# Tuning a minibinder against 3 beta-hydroxysteroid dehydrogenase type 7

The target is a tetrapod 3 beta-hydroxysteroid dehydrogenase type 7, an enzyme of bile acid synthesis. The site spans a hydrophobic helix, neighboring loops and a polar border.

Target sequence: MSENLVYLVTGGCGYIGEYIVKLLTTQKYVKEVRVFDINESEEINQCNTASVPVKLIKGDITNYDQLLKAMEGVHVVIHTAALLDILDTMPFKKMKDINVGGTENVINACIANDVPYIVYTSSIAAVGPNTNSEPMIRATEETVYTGEIELSYGKTKALAERLIRQANGKKTRHGKQLVTCAIRPSTIYGEKTKNVLDSYLSAKAKHVINYIEPANIDSQYTYVGNVAWMHVQAAWHLRLKPELLGAEVYYAYDNTPMRQRYKLLYELFTEINPCIQMGSHIPYWKMWLIINIYNIIQFIVRPFWNLKPFMTLPILNIIVTSFSYETDKAFRHFGYQPLFDWAESKKRTCEWLKSMVHDVPKEHGKHKET

Starting binder: GRREELLAMLADPDIVEPTKGFVFLQLLLMKYADDKGDDELDEIVDPIVDFLLDLAMDYQFYAGQYSDDQ

Structure prediction before any mutation:
């Protein structure tokens, strides 16, 4: 007895979304994948020739009527679409309209179309950091963490996550019952991670990685393929075990070693460029200084050059503080195990980084030491 | 020389835009010192430029980790 399920992935052209779409096309129980996204992607166009058709529907989650139309005949929604803005470059209202208002539209469109299953992409940002930069150490989904959320992005994700959890148990138009859950990824790495590429280019140019993290902190990274796999597994089991998974939240995890961020990146980068060496500790005040100098430069050049922000003091404080998670809830609830182990995750990430360098060989940007 | 290196950094796609902001400021400082013809001012400006560029590259390493636009 085969299942023939139609999936809608909001944000399916995005980083996590593309991987979710690819994994869904390999599942025997999937009839069709619809991608609802404001953007297009070459990766999605390549998926269209699989035995599972992939249909791109260009649309905006803030447009309820577009969602209604896109959901006709859909059985399962994986809602990944969001505006990511951890540098606070946009007005809070715009971020809230998209992340919270858009999520409300997804829920309401599911109710109207009798789509009973929603998996929401939340974030560790929905929990913290708080404004006091208090650490989380080996936290579980049951760990109490209080205080005002520091990041505006995090506030919107927390509100949307609450809407998703509260939607669990609501009746759809023709009497089905909504079953919802949320996944909270940590910092994600893997293929096409622009920030990993930018960090590599910095390390390549300097031939050394200087670091700001204290020795006693851990940071958690999760490979994008495993984050996507947890969504696919949660969506499948949400149908089989609705009472167990309904309204639940799950931190994403895999076998990526938990350590200071710079050490993880050093391991990735030396795999493809052995000349990169570990350098020395950068005092917090130096990074504080450069952030403030950059803000002055931004102000001065604003009339003729709209420089993009790229770090804030809240982000600096996150980098120097432990945020780590140790849980097996996804395994206990739906048998989740990472699809890619650390060796495979590292290999795929390094192969992508290597291809980006060799496609456009660069020796520019080397700094001379003073 | 050094001015040509900084100008090349402005055109370099591997250098992120915020680092190029520092390069621009440094080019302005160097131009001002050169226009005054003050060798003592040049000797003060050059080490400052080197310090700021070095620190900006360390900054780029960390900022890249948290600028994900997914």
């Amino acid at each position: 007895m085969s299942e023939n399920l139609v999936y809608l992935v909001t944000g399916g052209c995005g980083y996590i979304g593309e991987y979710i779409v690819k994994l869904l096309t390999t599942q025997k129980y999937v009839k069709e994948v619809r991608v609802f996204d404001i953007n297009e992607s070459e990766e999605i166009n390549q998926c269209n020739t699989a035995s599972v058709p992939v249909k791109l529907i260009k649309g905006d989650i803030t447009n309820y009527d577009q969602l209604l139309k896109a959901m006709e005949g859909v059985h399962v929604v994986i809602h990944t679409a969001a505006l990511l803005d951890i540098l606070d470059t946009m007005p809070f209202k715009k971020m809230k309209d998209i992340n919270v208002g858009g999520t409300e539209n997804v829920i309401n469109a599911c109710i109207a179309n009798d789509v009973p299953y929603i998996v929401y992409t939340s974030s560790i940002a929905a929990v913290g950091p708080n404004t006091n930069s208090e650490p989380m150490i080996r936290a579980t989904e049951e760990t109490v963490y209080t205080g005002e959320i520091e990041l505006s992005y995090g506030k919107t994700k927390a509100l949307a996550e609450r809407l998703i959890r509260q939607a669990n148990g609501k009746k759809t138009r023709h009497g089905k019952q909504l079953v919802t859950c949320a996944i909270r990824p940590s910092t994600i790495y893997g293929e096409k991670t622009k920030n990993v590429l930018d960090s590599y280019l910095s390390a390549k140019a300097k031939h050394v990685i200087n670091y700001i993290e204290p020795a006693n902190i851990d940071s958690q990274y999760t490979y994008v393929g495993n984050v996507a796999w947890m969504h696919v597994q949660a969506a499948w089991h949400l149908r089989l075990k609705p009472e167990l998974l309904g309204a639940e939240v799950y931190y994403a995890y895999d076998n990526t070693p938990m350590r200071q961020r710079y050490k993880l990146l050093y391991e990735l980068f030396t795999e493809i460029n052995p000349c990169i060496q570990m350098g020395s500790h950068i005092p917090y005040w130096k990074m504080w200084l450069i952030i403030n100098i950059y803000n002055i430069i931004q102000f001065i050049v604003r009339p003729f050059w709209n420089l993009k922000p790229f770090m804030t003091l809240p982000i600096l404080n996150i980098i120097v503080t432990s945020f780590s998670y140790e849980t097996d809830k996804a395994f206990r609830h739906f048998g989740y195990q990472p699809l890619f182990d650390w060796a495979e995750s590292k290999k795929r990430t390094c192969e992508w980084l290597k291809s980006m360098v060799h496609d456009v060989p660069k020796e520019h940007g080397k700094h001379k030491e003073t | 020389g050094r001015r040509e290196e900084l100008l090349a950094m402005l055109a370099d796609p591997d250098i992120v835009e915020p680092t190029k902001g520092f390069v621009f400021l440094q080019l302005l400082l160097m131009k001002y010192a050169d226009d005054k013809g003050d060798d003592e001012l040049d000797e003060i400006v050059d080490p400052i430029v080197d310090f700021l560029l070095d620190l900006a590259m360390d900054y780029q390493f960390y900022a890249g980790q948290y600028s994900d636009d997914q």

Every structure and binding outcome here is computed, with nothing measured in a lab.

The 70-residue binder meets the target mainly through its second and third helices and its tail. Each trial alters the parent sequence, meaning the best design so far. Residues numbered above 70 are the target's, and the rest are the binder's unless stated.

## E17Q and Q60M

Glu17 in helix 2 grazes target Trp305, Asn306 and Leu307, while Gln60 in helix 3 has no lasting partner. Would you estimate that E17Q with Q60M improves, impairs or maintains binding?

It likely impairs it, and the variant cannot be placed reliably. The sparse original contacts don't explain why.

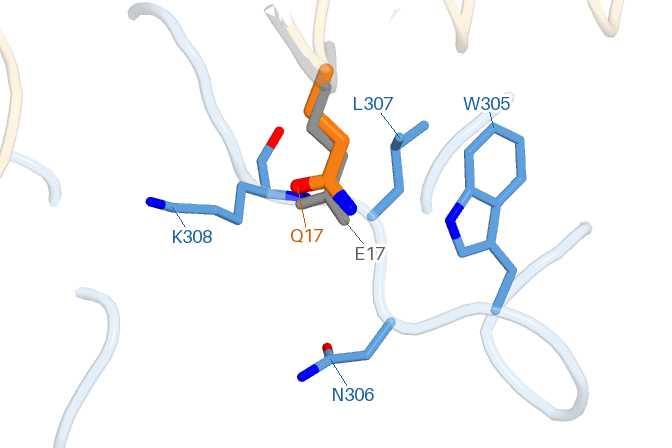
E17Q near Trp305 and Leu307, with the old side chain gray, the new one orange and target residues blue. Dashes in these pictures mark polar contacts in a single prediction; the text goes by what most predictions agree on, which may be fewer bonds.

## D54E and Y62E

In helix 3, Asp54 makes no consistent contact, while Tyr62 rests against target Tyr211 and Ile212 and hydrogen-bonds to the latter's backbone. Gain, loss or no change from D54E with Y62E?

A predicted loss, with an uncertain binding mode. A charge beside hydrophobic Ile212 may be costly, though either mutation could be responsible.

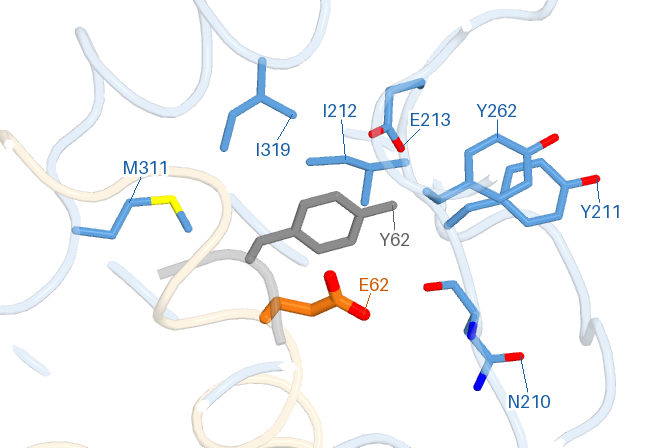
Y62E beside target Tyr211 and Ile212.

## Y62V and G64P

Tyr62 has those same partners, and nearby Gly64 skims target Asn195, Asp198 and Ser199. Is binding gained or reduced with Y62V and G64P?

Gained, by prediction, and both mutations enter the parent sequence. Val62 meets Asn210, Ile212 and Ile282, and Pro64 sits against Asp198. Valine keeps its position nonpolar and proline may stiffen the backbone, but their contributions can't be separated.

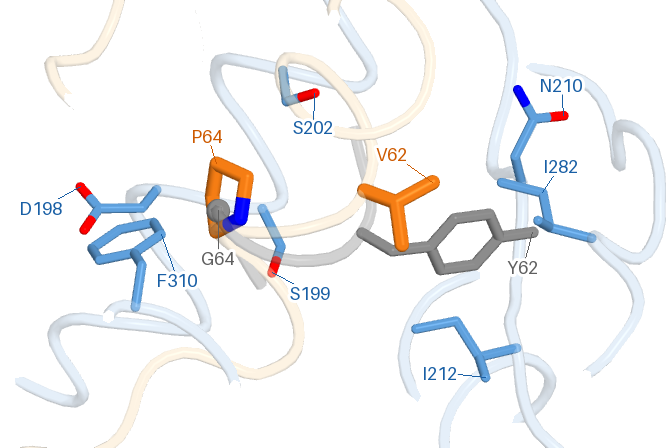
Y62V and G64P among target Asp198, Asn210, Ile212 and Ile282.

## D68P

Asp68 in the tail lies near another negative charge, target Asp85. Does D68P strengthen the binder's hold?

No, predicted binding weakens. Pro68 touches Leu87 and removes the charge repulsion, so the contacts don't account for this. Proline may restrict the tail unfavorably.

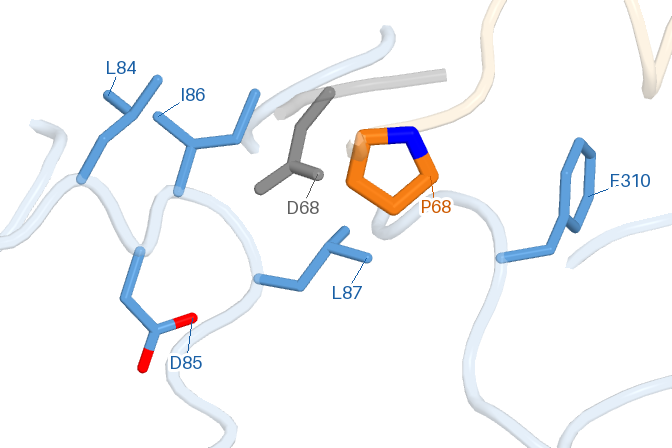
D68P near target Asp85 and Leu87.

## Q60V

Gln60 still has no regular partner on the target. Is the Q60V variant predicted to be the better binder?

No, it is predicted to be far worse, with no dependable placement. The cause may lie within the binder, where polar glutamine could suit helix 3 better than a hydrophobic residue.

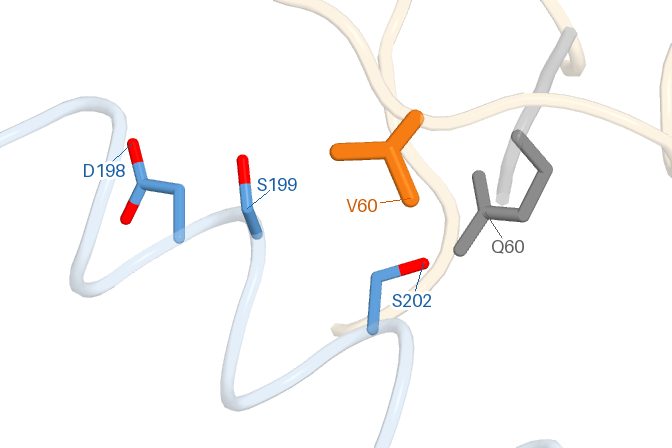
Q60V with target Asp198, Ser199 and Ser202.

## G21V

Gly21 in helix 2 lightly brushes target Ile297, Trp305 and Leu307. Does the G21V variant retain less affinity than the parent sequence?

Yes, it is expected to retain far less, and its position is unresolved. Glycine probably lets the helix approach more closely than valine allows.

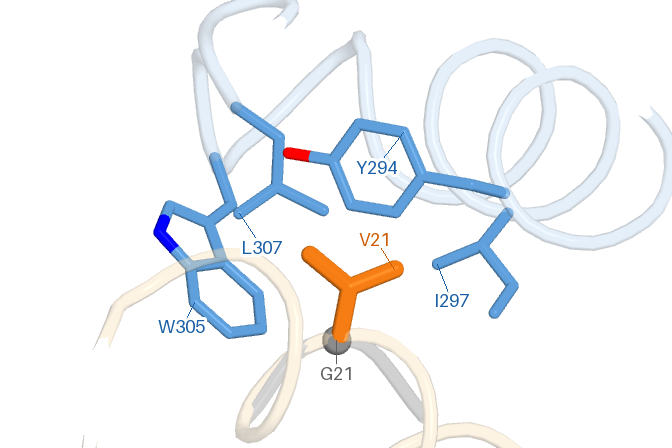
G21V facing target Ile297, Trp305 and Leu307.

## F22Y

Phe22 in helix 2 nestles among target Ile290, Ile293, Tyr294 and Ile297. Is F22Y likely to improve, impair or maintain binding?

It likely impairs it severely, leaving no trustworthy model of the complex. In this parent sequence, the added hydroxyl may be hard to fit into such a greasy patch.

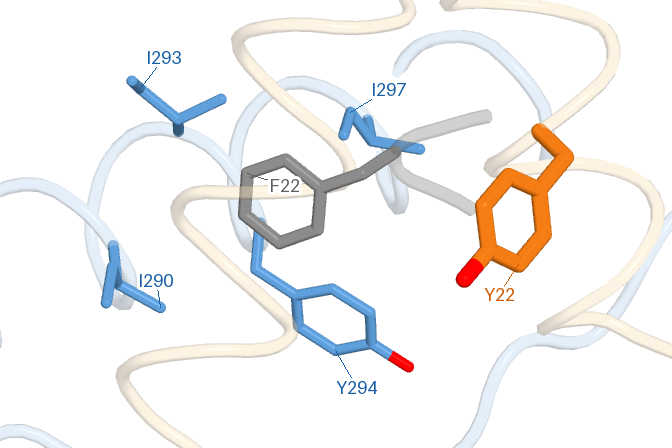
F22Y among target Ile290, Ile293, Tyr294 and Ile297.

## F24L and F61Y

Phe24 in helix 2 contacts target Val301, Phe304 and Trp305, while Phe61 in helix 3 leans on Lys206. Gain, loss or no change from F24L with F61Y?

A large computed loss, without a clear docking position. Leucine may fill the aromatic cluster poorly, but neither mutation is tested alone.

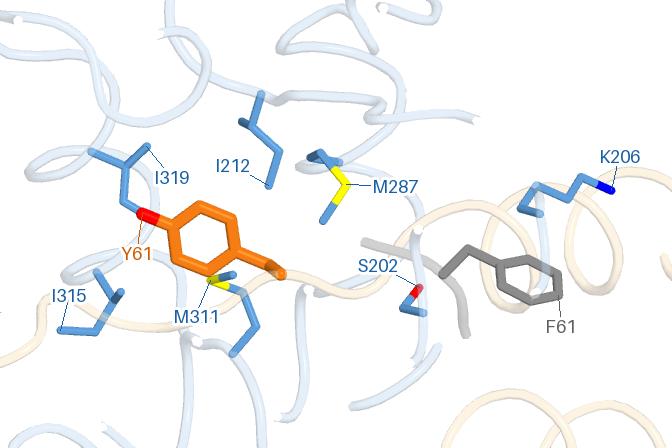
F61Y near target Ser202 and Lys206.

## Y59V

Tyr59 in helix 3 presses against target Ile290 and Phe310. Is binding gained or reduced with Y59V?

Gained, by a wide predicted margin, and the mutation is kept. Val59 holds both partners. Meanwhile Val62 trades Asn210 and Ile282 for Met287, and Phe61 leaves Lys206. The smaller side chain seems to let the helix settle more comfortably.

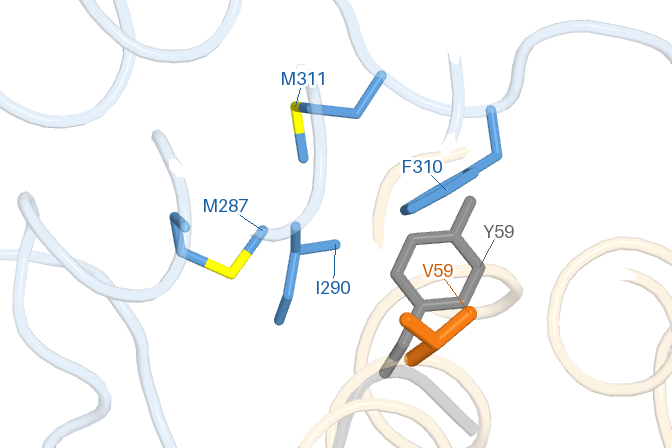
Y59V against target Ile290 and Phe310.

## D42Q and F61D

In helix 3, Asp42 has no persistent contact, and Phe61 now lies against target Ile209 and Asn210. Do D42Q and F61D strengthen the binder's grip?

Yes, modelled binding strengthens, and both carry forward. Asp61 forms a salt bridge with Lys206 and a hydrogen bond to Asn210. Pro64 also reaches Ser202, and Gln65 bonds to Asn210's backbone. Gln42 remains unengaged, so the new polar network is a plausible cause, though the pair is only tested together.

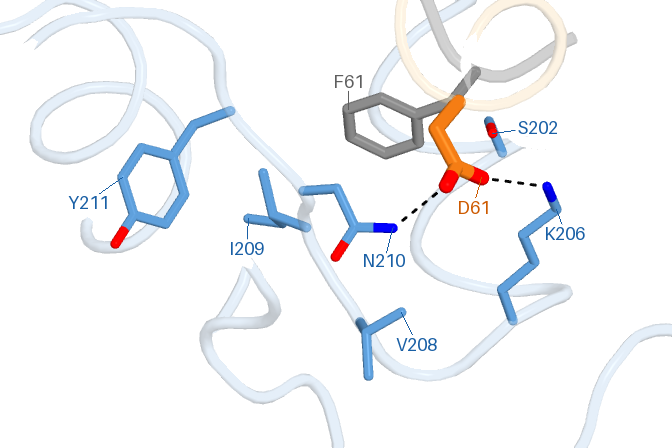
F61D beside target Lys206 and Asn210.

## D69N and Q70I

In the tail, Asp69 touches target Lys194 and Gln70 touches Leu84. Is the variant with D69N and Q70I predicted to bind better?

No, it is predicted to be comparable, so the parent sequence stays. Ile70 keeps Leu84, while Asn69 only grazes Leu84 and Ile86. The Lys194 contact appears dispensable.

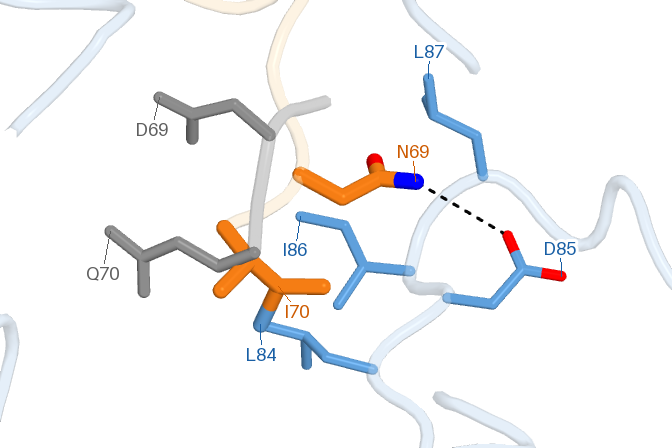
D69N and Q70I near target Leu84 and Ile86.

## P18W

Pro18 in helix 2 tucks against target Tyr294 and Phe310. Does the P18W variant retain less affinity than the parent sequence?

Yes, its computed affinity is lower. Trp18 keeps both partners and some new contacts form elsewhere, but Asp54 and Asp58 lose their salt bridges to Lys286. The bulky ring probably shifts the binder.

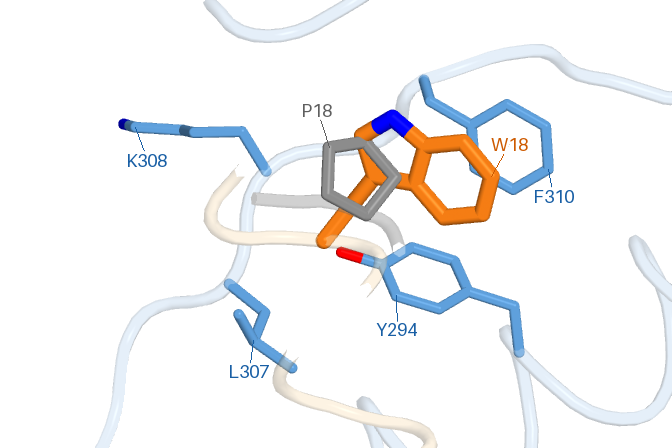
P18W against target Tyr294 and Phe310.

## F22Y in the current parent sequence

Phe22 still sits among target Ile290, Ile293, Tyr294 and Ile297. Would you expect F22Y to improve, impair or maintain binding here?

It likely maintains it, and is not adopted. Tyr22 preserves the packing and hydrogen-bonds to Ile290's backbone. The same mutation fared far worse before Y59V, D42Q and F61D, so its cost apparently depends on the rest of the binder.

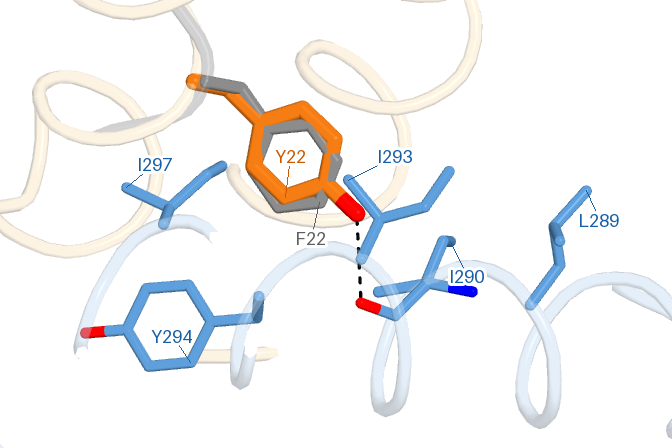
F22Y beside target Ile290, Ile293 and Tyr294.

## Q60Y

Gln60 now sits just within reach of target Ser202 and Lys206. Gain, loss or no change from Q60Y?

A predicted loss, even though Tyr60 lies against Lys206. Gln70 also slips off Leu84. Every variant with a less polar residue at 60 falls behind, suggesting glutamine has a role beyond direct contact.

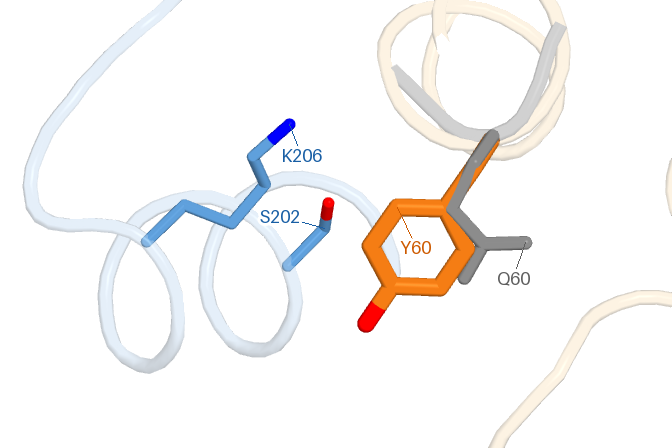
Q60Y with target Ser202 and Lys206.

## Q70V

The terminal Gln70 rests on target Leu84. Is binding gained or reduced with Q70V?

Neither: the prediction is essentially unchanged, and glutamine stays. Val70 hardly reaches Leu84, which suggests that contact contributes little.

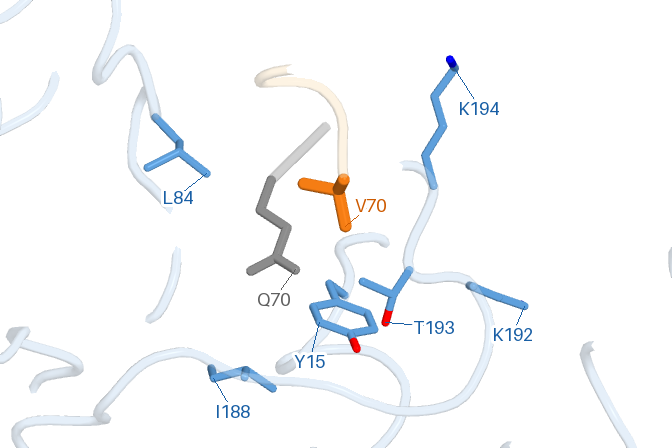
Q70V near target Leu84 and Lys194.

## D54Q and V59I

Asp54 forms a salt bridge with target Lys286, and Val59 contacts Ile290 and Phe310. Do D54Q and V59I strengthen the binder's hold?

No, modelled binding gets weaker. Gln54 hydrogen-bonds to Lys286 and Ile59 keeps valine's partners, but Val62 loses Met287 and Tyr66 loses Arg261. The missing charge, the extra bulk or both could be responsible.

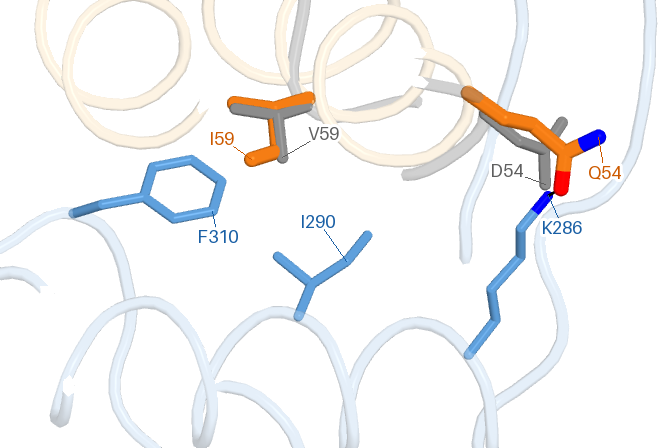
D54Q and V59I with target Lys286, Ile290 and Phe310.

## Q65T and Q70Y

Gln65 in helix 3 hydrogen-bonds through its backbone to target Ser199 and Arg261, and also bonds to Asn210's backbone. Gln70 touches Leu84. Is the variant with Q65T and Q70Y predicted to be the better binder?

No, it is predicted to be about equal, and neither mutation is kept. Thr65 bonds to Ser199 and Arg261, while Tyr70 reaches Ile86, Ile124, Ala125 and Ile318. Anchoring a flexible end may cost as much as the new packing returns.

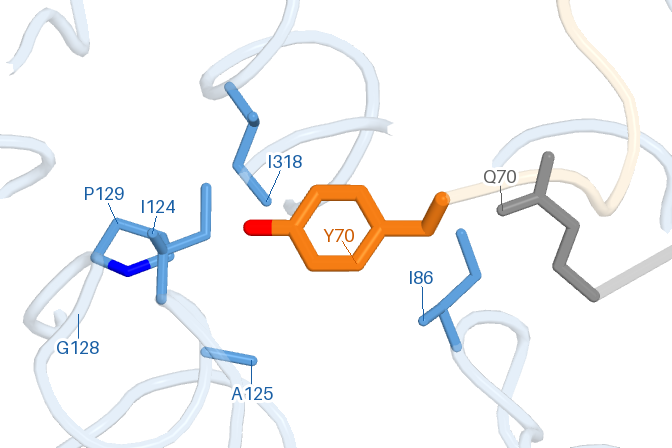
Q70Y among target Ile86, Ile124, Ala125 and Ile318.

## The resulting design

The best design carries D42Q, Y59V, F61D, Y62V and G64P. Its interface is confidently modelled, and it is predicted to bind far better than the start.

Final sequence: GRREELLAMLADPDIVEPTKGFVFLQLLLMKYADDKGDDELQEIVDPIVDFLLDLAMDVQDVAPQYSDDQ

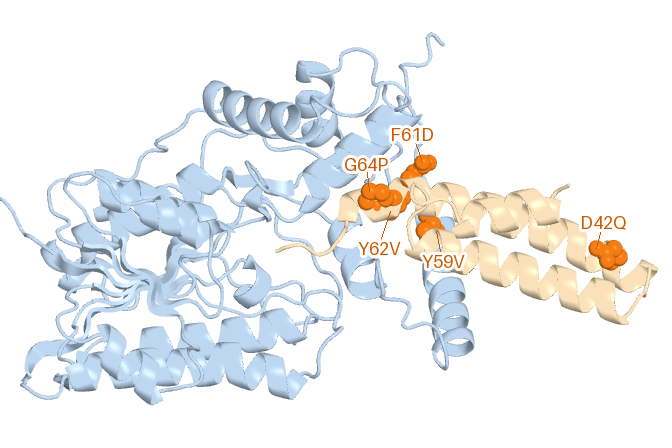
The final complex, with the target pale blue, the binder pale orange and the changed side chains as orange spheres.

## What this target wants

The predictions favor a closely fitted hydrophobic core. On helix 2, that means compact Pro18, tiny Gly21, aromatic rings at 22 and 24, and Leu25, covering the target around Tyr294, Ile297 and Trp305. On helix 3, Leu55 and Val59 meet Ile290, and Val62 meets Ile212 and Met287. Valine in place of tyrosine at 59 is the clearest single gain.

Around that core, they favor acidic side chains facing the target's lysines: Asp54 and Asp58 at Lys286, and Asp61 at Lys206. They also favor keeping Gln60 despite its scant contact, and Pro64 fits against Asp198 and Ser202. Position 70 accepts varied side chains with no predicted benefit.

The predictions argue against bulk at 18 or 21, hydrophobic replacements at 60 and proline at 68. Less certainly, since these come paired with other mutations, they disfavor leucine at 24, a neutral residue at 54, isoleucine at 59 and a negative charge at 62.